Nanobody substitutions against a Brevibacillus SCP-2 sterol transfer family protein

The surface covered by the nanobody, on an SCP-2 sterol transfer family protein from Brevibacillus, combined strands bearing aliphatic and basic side chains with loops rich in acidic residues. All structures and changes in binding were computed, and none was measured.

Target sequence: MIGIGKLLDEVGERLQKKTHLRFVTTGWEKRIGIVIDDTASRWQLTISKGGVSAGVWEEEQSADLIVRGGEHQMEMLFGGDELVYALAKQQVKIIGTLRDQLKLDAILRLTCK

Starting nanobody: EVQLVESGGGVVQPGGSLRLSCAASGFTLSSNAMYWYRQAAGIERELIALISSDGSTDYVDSVKGRFTISRDNSENTMYLQMNSLRAEDTGLYYCAALITDYAKNSAYRYWGQGTLVTVSS

Numbering is sequential along each chain and follows no antibody scheme. Each round altered the template, meaning the best nanobody so far, and substitutions were carried forward only where stated.

Round 1. The substitution p.Ser106Lys replaced a CDR3 serine that hydrogen-bonded to target Arg42 and the Gln61 backbone. It probably left modelled binding about as tight as before. The lysine lay against target Gln61 and Ser62, perhaps offsetting the lost hydrogen bonds.

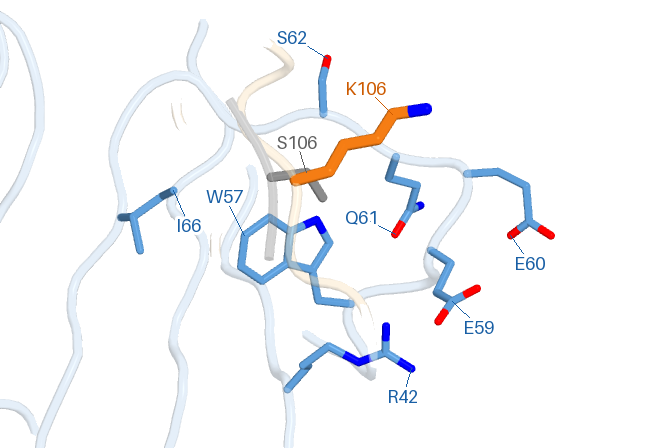
p.Ser106Lys near target Arg42, Gln61 and Ser62, with the old side chain gray, the new one orange and target residues blue. The close-ups each come from a single predicted structure, whose polar contacts are dashed; the text goes by what most predictions agree on, which may be fewer bonds.

Round 2. The same serine, bonded to target Arg42 and Gln61, underwent p.Ser106Tyr. The variant underperformed the template in predicted binding. No reliable pose emerged, but a rigid ring may fit here less readily than a flexible lysine.

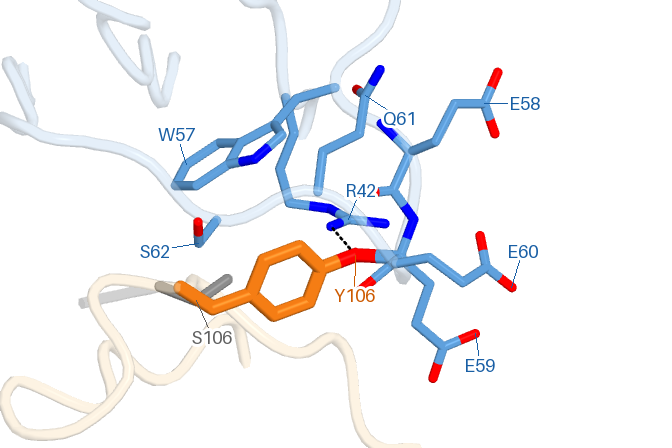
p.Ser106Tyr near target Arg42, Trp57 and Gln61.

Round 3. Together, p.Leu50Asn and p.Asn105Leu replaced a CDR2 leucine resting on target Asp38 and a CDR3 asparagine bonded, backbone to backbone, with target Ala63. The predicted consequence for complex formation was a gain, and both were kept. Leu105 retained the bond and packed against target Ala63, Asp64, Ile66 and Ile95, whereas Asn50 made little contact and binder Thr100 and Ser106 lost hydrogen bonds. The added hydrophobic packing plausibly outweighed these losses, although neither substitution was tested alone.

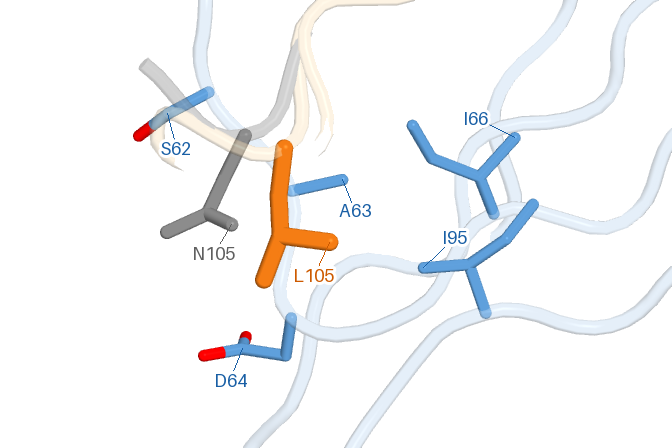
p.Asn105Leu near target Ala63, Ile66 and Ile95.

Round 4. In CDR3, p.Leu98Tyr replaced a leucine that touched target Val35, Ala40 and Arg42 and bonded through its backbone to Arg68. Binding was predicted to become far weaker. The complex could not be modelled confidently; the ring was possibly too large for this space.

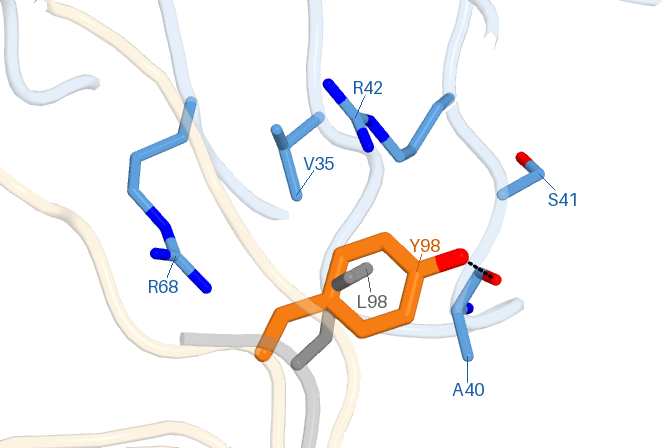
p.Leu98Tyr near target Val35, Ala40 and Arg42.

Round 5. The pair p.Asn50Leu and p.Ser106Lys changed residues that only grazed the target, the first at Asp37 and Asp38, the second around Gln61 and Ser62. The variant outperformed the template in computed binding and replaced it. Leu50 regained target Asp38, Lys106 met target Gln61 and Ser62, and binder Asp58 no longer lay near the like-charged Asp38. Since the lysine alone had been neutral in round 1, the restored leucine was the likelier contributor.

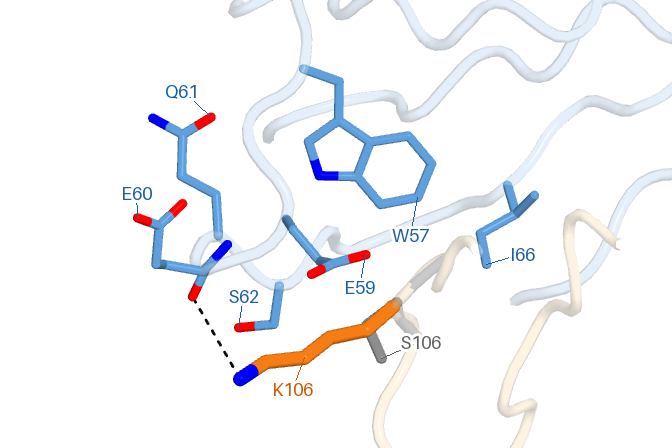
p.Ser106Lys near target Trp57, Gln61 and Ser62.

Round 6. With p.Tyr35Thr, CDR1 exchanged a tyrosine that lay against target Asp37 and Ala40 and hydrogen-bonded to the Asp37 backbone. The computed effect on complex formation was a loss. Threonine scarcely reached Ala40, and binder Leu98 lost its contacts with target Val35 and Arg68. Despite new contacts elsewhere, the side chain seemed too short to stand in for the ring.

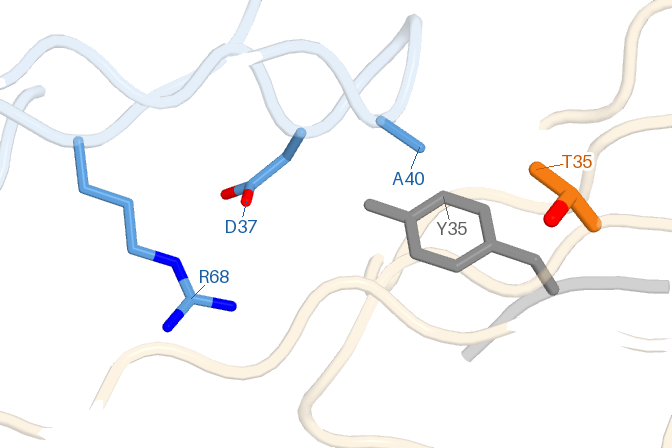
p.Tyr35Thr near target Asp37 and Ala40.

Round 7. The substitutions p.Thr100Leu and p.Lys106Leu replaced a threonine touching target Ile66 and a lysine touching target Gln61 and Ser62. They were expected to leave the nanobody bound much less tightly. Without a dependable pose, neither the cause nor the responsible substitution could be identified.

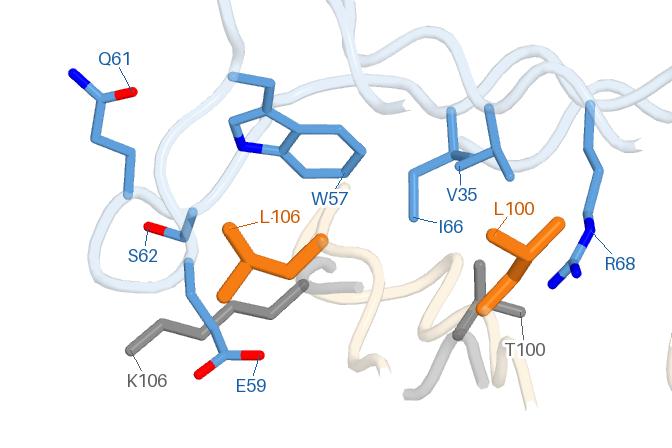
p.Thr100Leu and p.Lys106Leu, overlaid on the template pose, near target Gln61, Ser62 and Ile66.

Round 8. Here p.Leu105Asp and p.Tyr108His replaced the leucine against target Ala63, Asp64 and Ile66 and a tyrosine against target Glu59. Predicted binding fell far below that of the template, and the pose was uncertain. A carboxylate beside Asp64 and the hydrophobic Ile66 could be unfavorable, although the histidine may also have contributed.

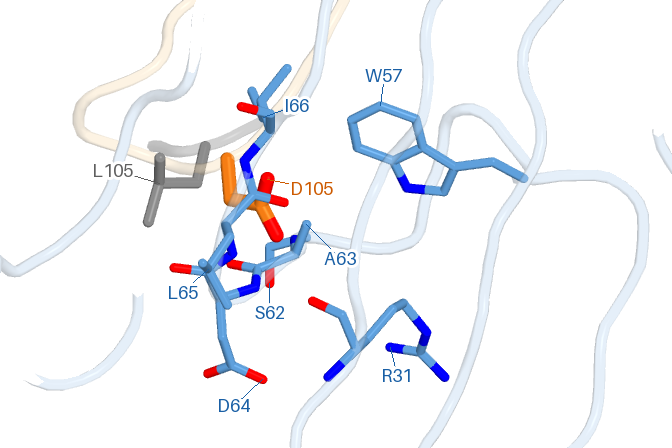
p.Leu105Asp, overlaid on the template pose, near target Asp64 and Ile66.

Round 9. The leucine seated on target Val35, Ala40 and Arg42 underwent p.Leu98Gln. The predicted consequence for complex formation was a large loss. No trustworthy pose was obtained, but because glutamine is close to leucine in size, its polarity was the likely problem.

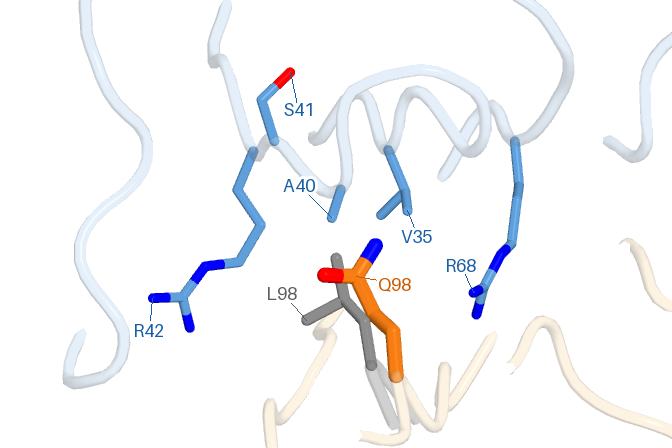
p.Leu98Gln, overlaid on the template pose, near target Val35 and Ala40.

Round 10. The pair p.Leu105Arg and p.Tyr108Thr again changed the leucine on target Ala63, Asp64 and Ile66 and the tyrosine on target Glu59. Modelled binding probably stayed about as tight. Arg105 lost Ile66 but kept the other contacts and added a hydrogen bond to the Asp64 backbone, possibly an even trade. Thr108 still touched Glu59, although binder Arg109 lost its backbone bond to that residue.

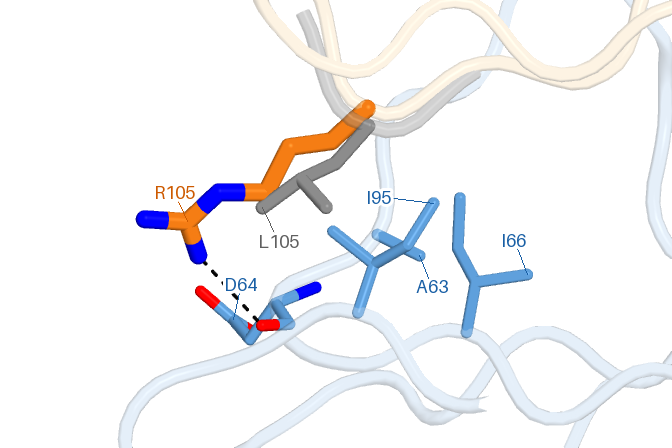
p.Leu105Arg near target Ala63, Asp64 and Ile66.

Round 11. The substitution p.Tyr108Lys replaced only the tyrosine resting on target Glu59. The variant surpassed the template in predicted binding and was carried forward. Lysine touched the same glutamate; its positive charge may have suited this acidic loop, although no salt bridge appeared.

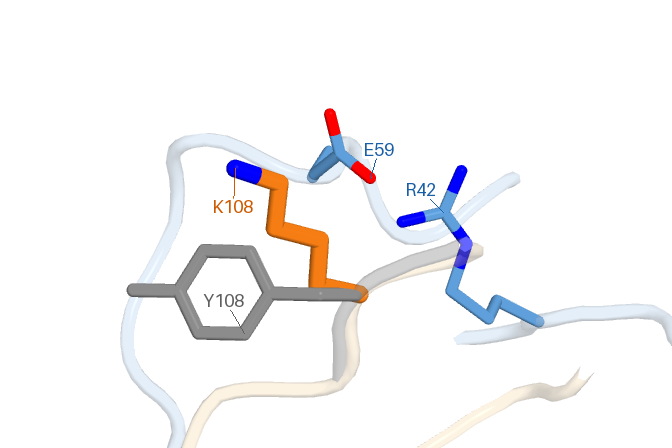
p.Tyr108Lys near target Arg42 and Glu59.

Round 12. In CDR3, p.Ile99Trp replaced an isoleucine in marginal contact with target Arg68. For complex formation, the computed result was a loss. Tryptophan found no stable target contact, while binder Thr100 gained a hydrogen bond to Arg68. These contacts did not explain the decline.

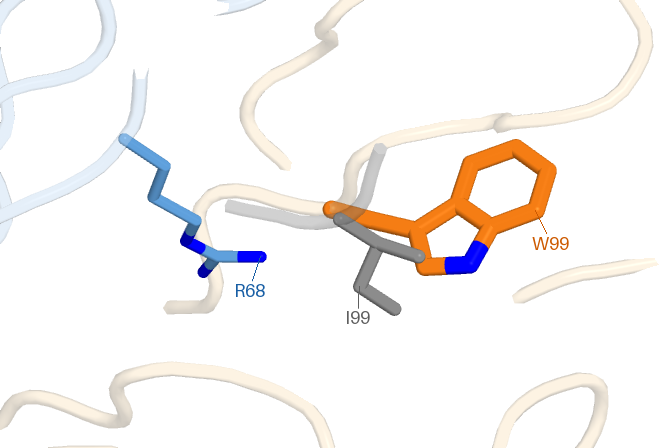
p.Ile99Trp near target Arg68.

Round 13. In CDR1, p.Asn32Ile and p.Tyr35Asn replaced an asparagine grazing target Arg68 and the tyrosine on target Asp37 and Ala40. They were predicted to loosen binding greatly, and no reliable pose emerged. Removal of the ring may have contributed, as in round 6, but the two effects were not separated.

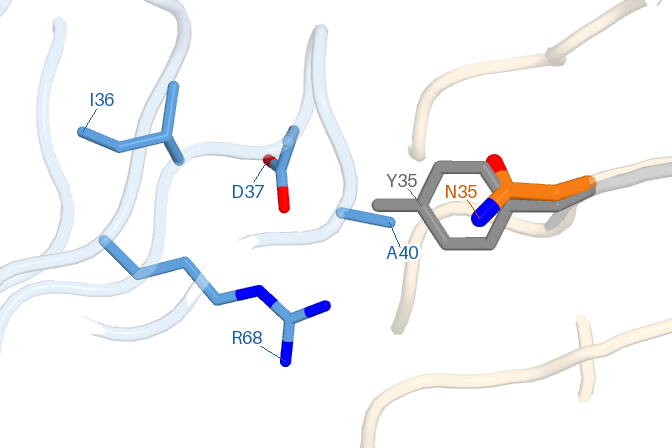
p.Tyr35Asn, overlaid on the template pose, near target Asp37 and Ala40.

Round 14. The pair p.Tyr35Arg and p.Arg109His replaced that tyrosine and an arginine that hydrogen-bonded to target Ala40 and Glu59 while lying near Arg42. The variant underperformed the template in modelled binding. Arg35 bonded to the backbone of target Asp37 and Asp38, and His109 kept only the Ala40 bond. Binder Leu50, Leu98 and Tyr102 each lost a contact, which the new bonds perhaps failed to repay.

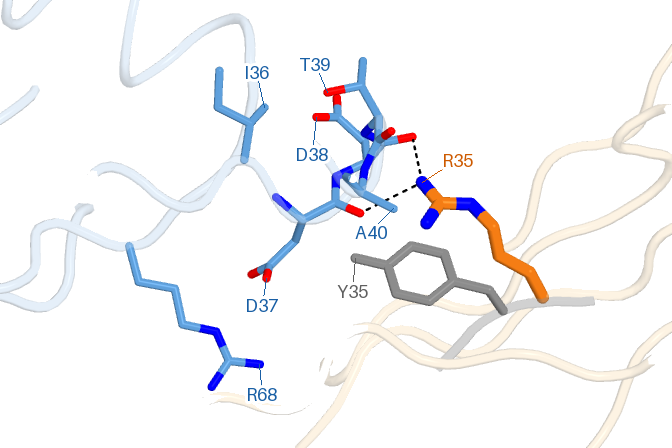
p.Tyr35Arg near target Asp37, Asp38 and Ala40.

Round 15. The substitution p.Ala33Arg replaced a CDR1 alanine packed against target Asp37. The predicted effect on complex formation was a large loss. The pose was uncertain, but lack of room may have outweighed any attraction between arginine and aspartate.

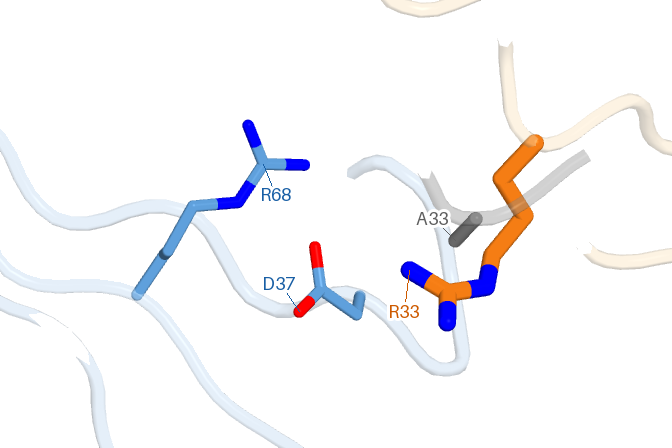
p.Ala33Arg near target Asp37 and Arg68.

Round 16. Together, p.Lys106Arg and p.Ala107Leu replaced the lysine on target Gln61 and Ser62 and an alanine that touched target Trp57 and bonded through its backbone to Arg42. Binding was expected to be much weaker, and the nanobody could not be placed confidently. Crowding at position 107 was plausible, though untested alone.

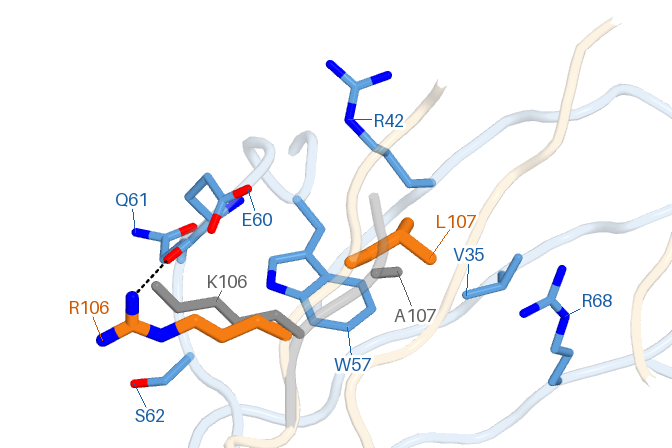
p.Lys106Arg and p.Ala107Leu near target Arg42, Trp57 and Ser62.

Round 17. The isoleucine that brushed target Arg68 underwent p.Ile99Thr. The variant trailed the template in computed binding. Threonine made equally little contact, and binder Thr100 now rested on Arg68. Taken with round 12, this suggested that isoleucine might support the shape of CDR3.

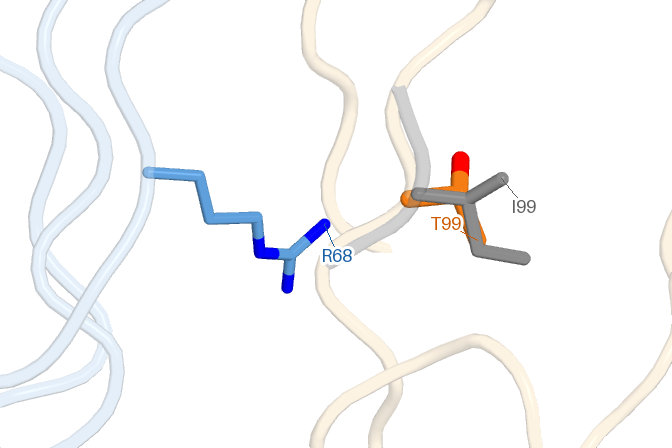
p.Ile99Thr near target Arg68.

Round 18. The substitution p.Leu98Ile replaced the leucine touching target Val35, Ala40 and Arg42 and bonded to Arg68. The predicted consequence for complex formation was a gain, and it was retained. Isoleucine kept the same contacts, while binder Thr100 traded packing on target Ile66 for a hydrogen bond to Arg68, and binder Lys106 and Ala107 each lost a contact. The different branching may have fitted better, although the contacts did not establish this.

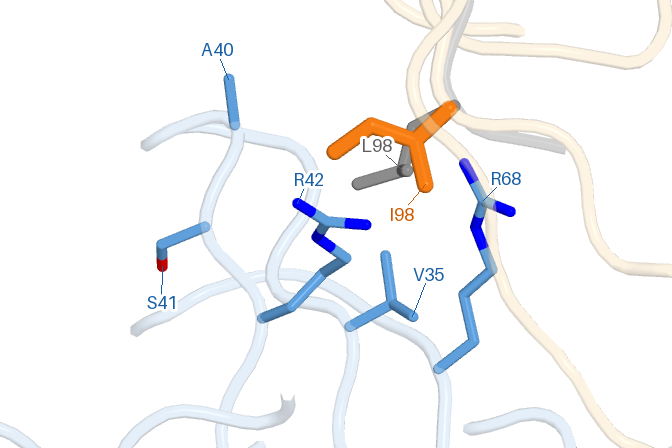
p.Leu98Ile near target Val35, Ala40 and Arg42.

Round 19. The pair p.Leu50Arg and p.Arg109Glu replaced the leucine on target Asp38 and the arginine bonded to target Ala40 and Glu59. They were predicted to leave binding far weaker, with no dependable pose. Glutamate could not donate the side-chain bond to Ala40 and might repel Glu59, but either substitution could have been responsible.

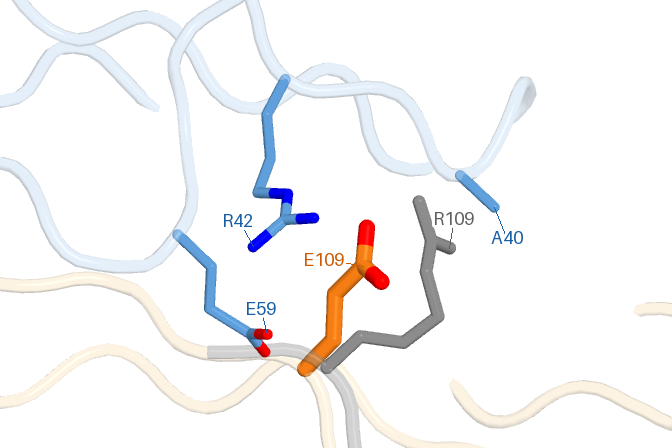
p.Arg109Glu, overlaid on the template pose, near target Ala40, Arg42 and Glu59.

The best design, from round 18, carried p.Leu98Ile, p.Asn105Leu, p.Ser106Lys and p.Tyr108Lys. Its predicted binding was far better than that of the starting nanobody, and its interface was modelled with moderate confidence.

Final nanobody: EVQLVESGGGVVQPGGSLRLSCAASGFTLSSNAMYWYRQAAGIERELIALISSDGSTDYVDSVKGRFTISRDNSENTMYLQMNSLRAEDTGLYYCAAIITDYAKLKAKRYWGQGTLVTVSS

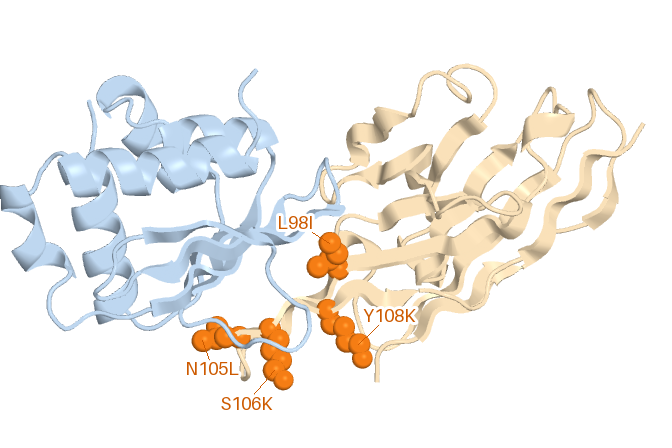
The final complex, with the target pale blue, the nanobody pale orange and side chains differing from the start as orange spheres.

The predictions favored an interface carried mainly by CDR3. They preferred a branched aliphatic residue at binder position 98 against target Val35, Ala40 and Arg42, leucine at 105 against target Ile66 and Ile95, and lysine at 108 beside target Glu59. Position 106 accepted serine or lysine, and arginine at 105 was tolerated in one paired change. Binder Thr100, Tyr102 and Arg109 supplied hydrogen bonds to target Arg68, Lys93 and Ala40, respectively. Outside CDR3, the models favored a small Ala33, an aromatic Tyr35 and a hydrophobic Leu50 against the target loop at Asp37 and Asp38.

The predictions disfavored aromatic or polar residues at binder position 98, tyrosine at 106, arginine at 33, a short side chain at 35 and either replacement of Ile99. On the weaker evidence of paired substitutions, they also argued against bulk at 107 and acidic residues at 105 or 109.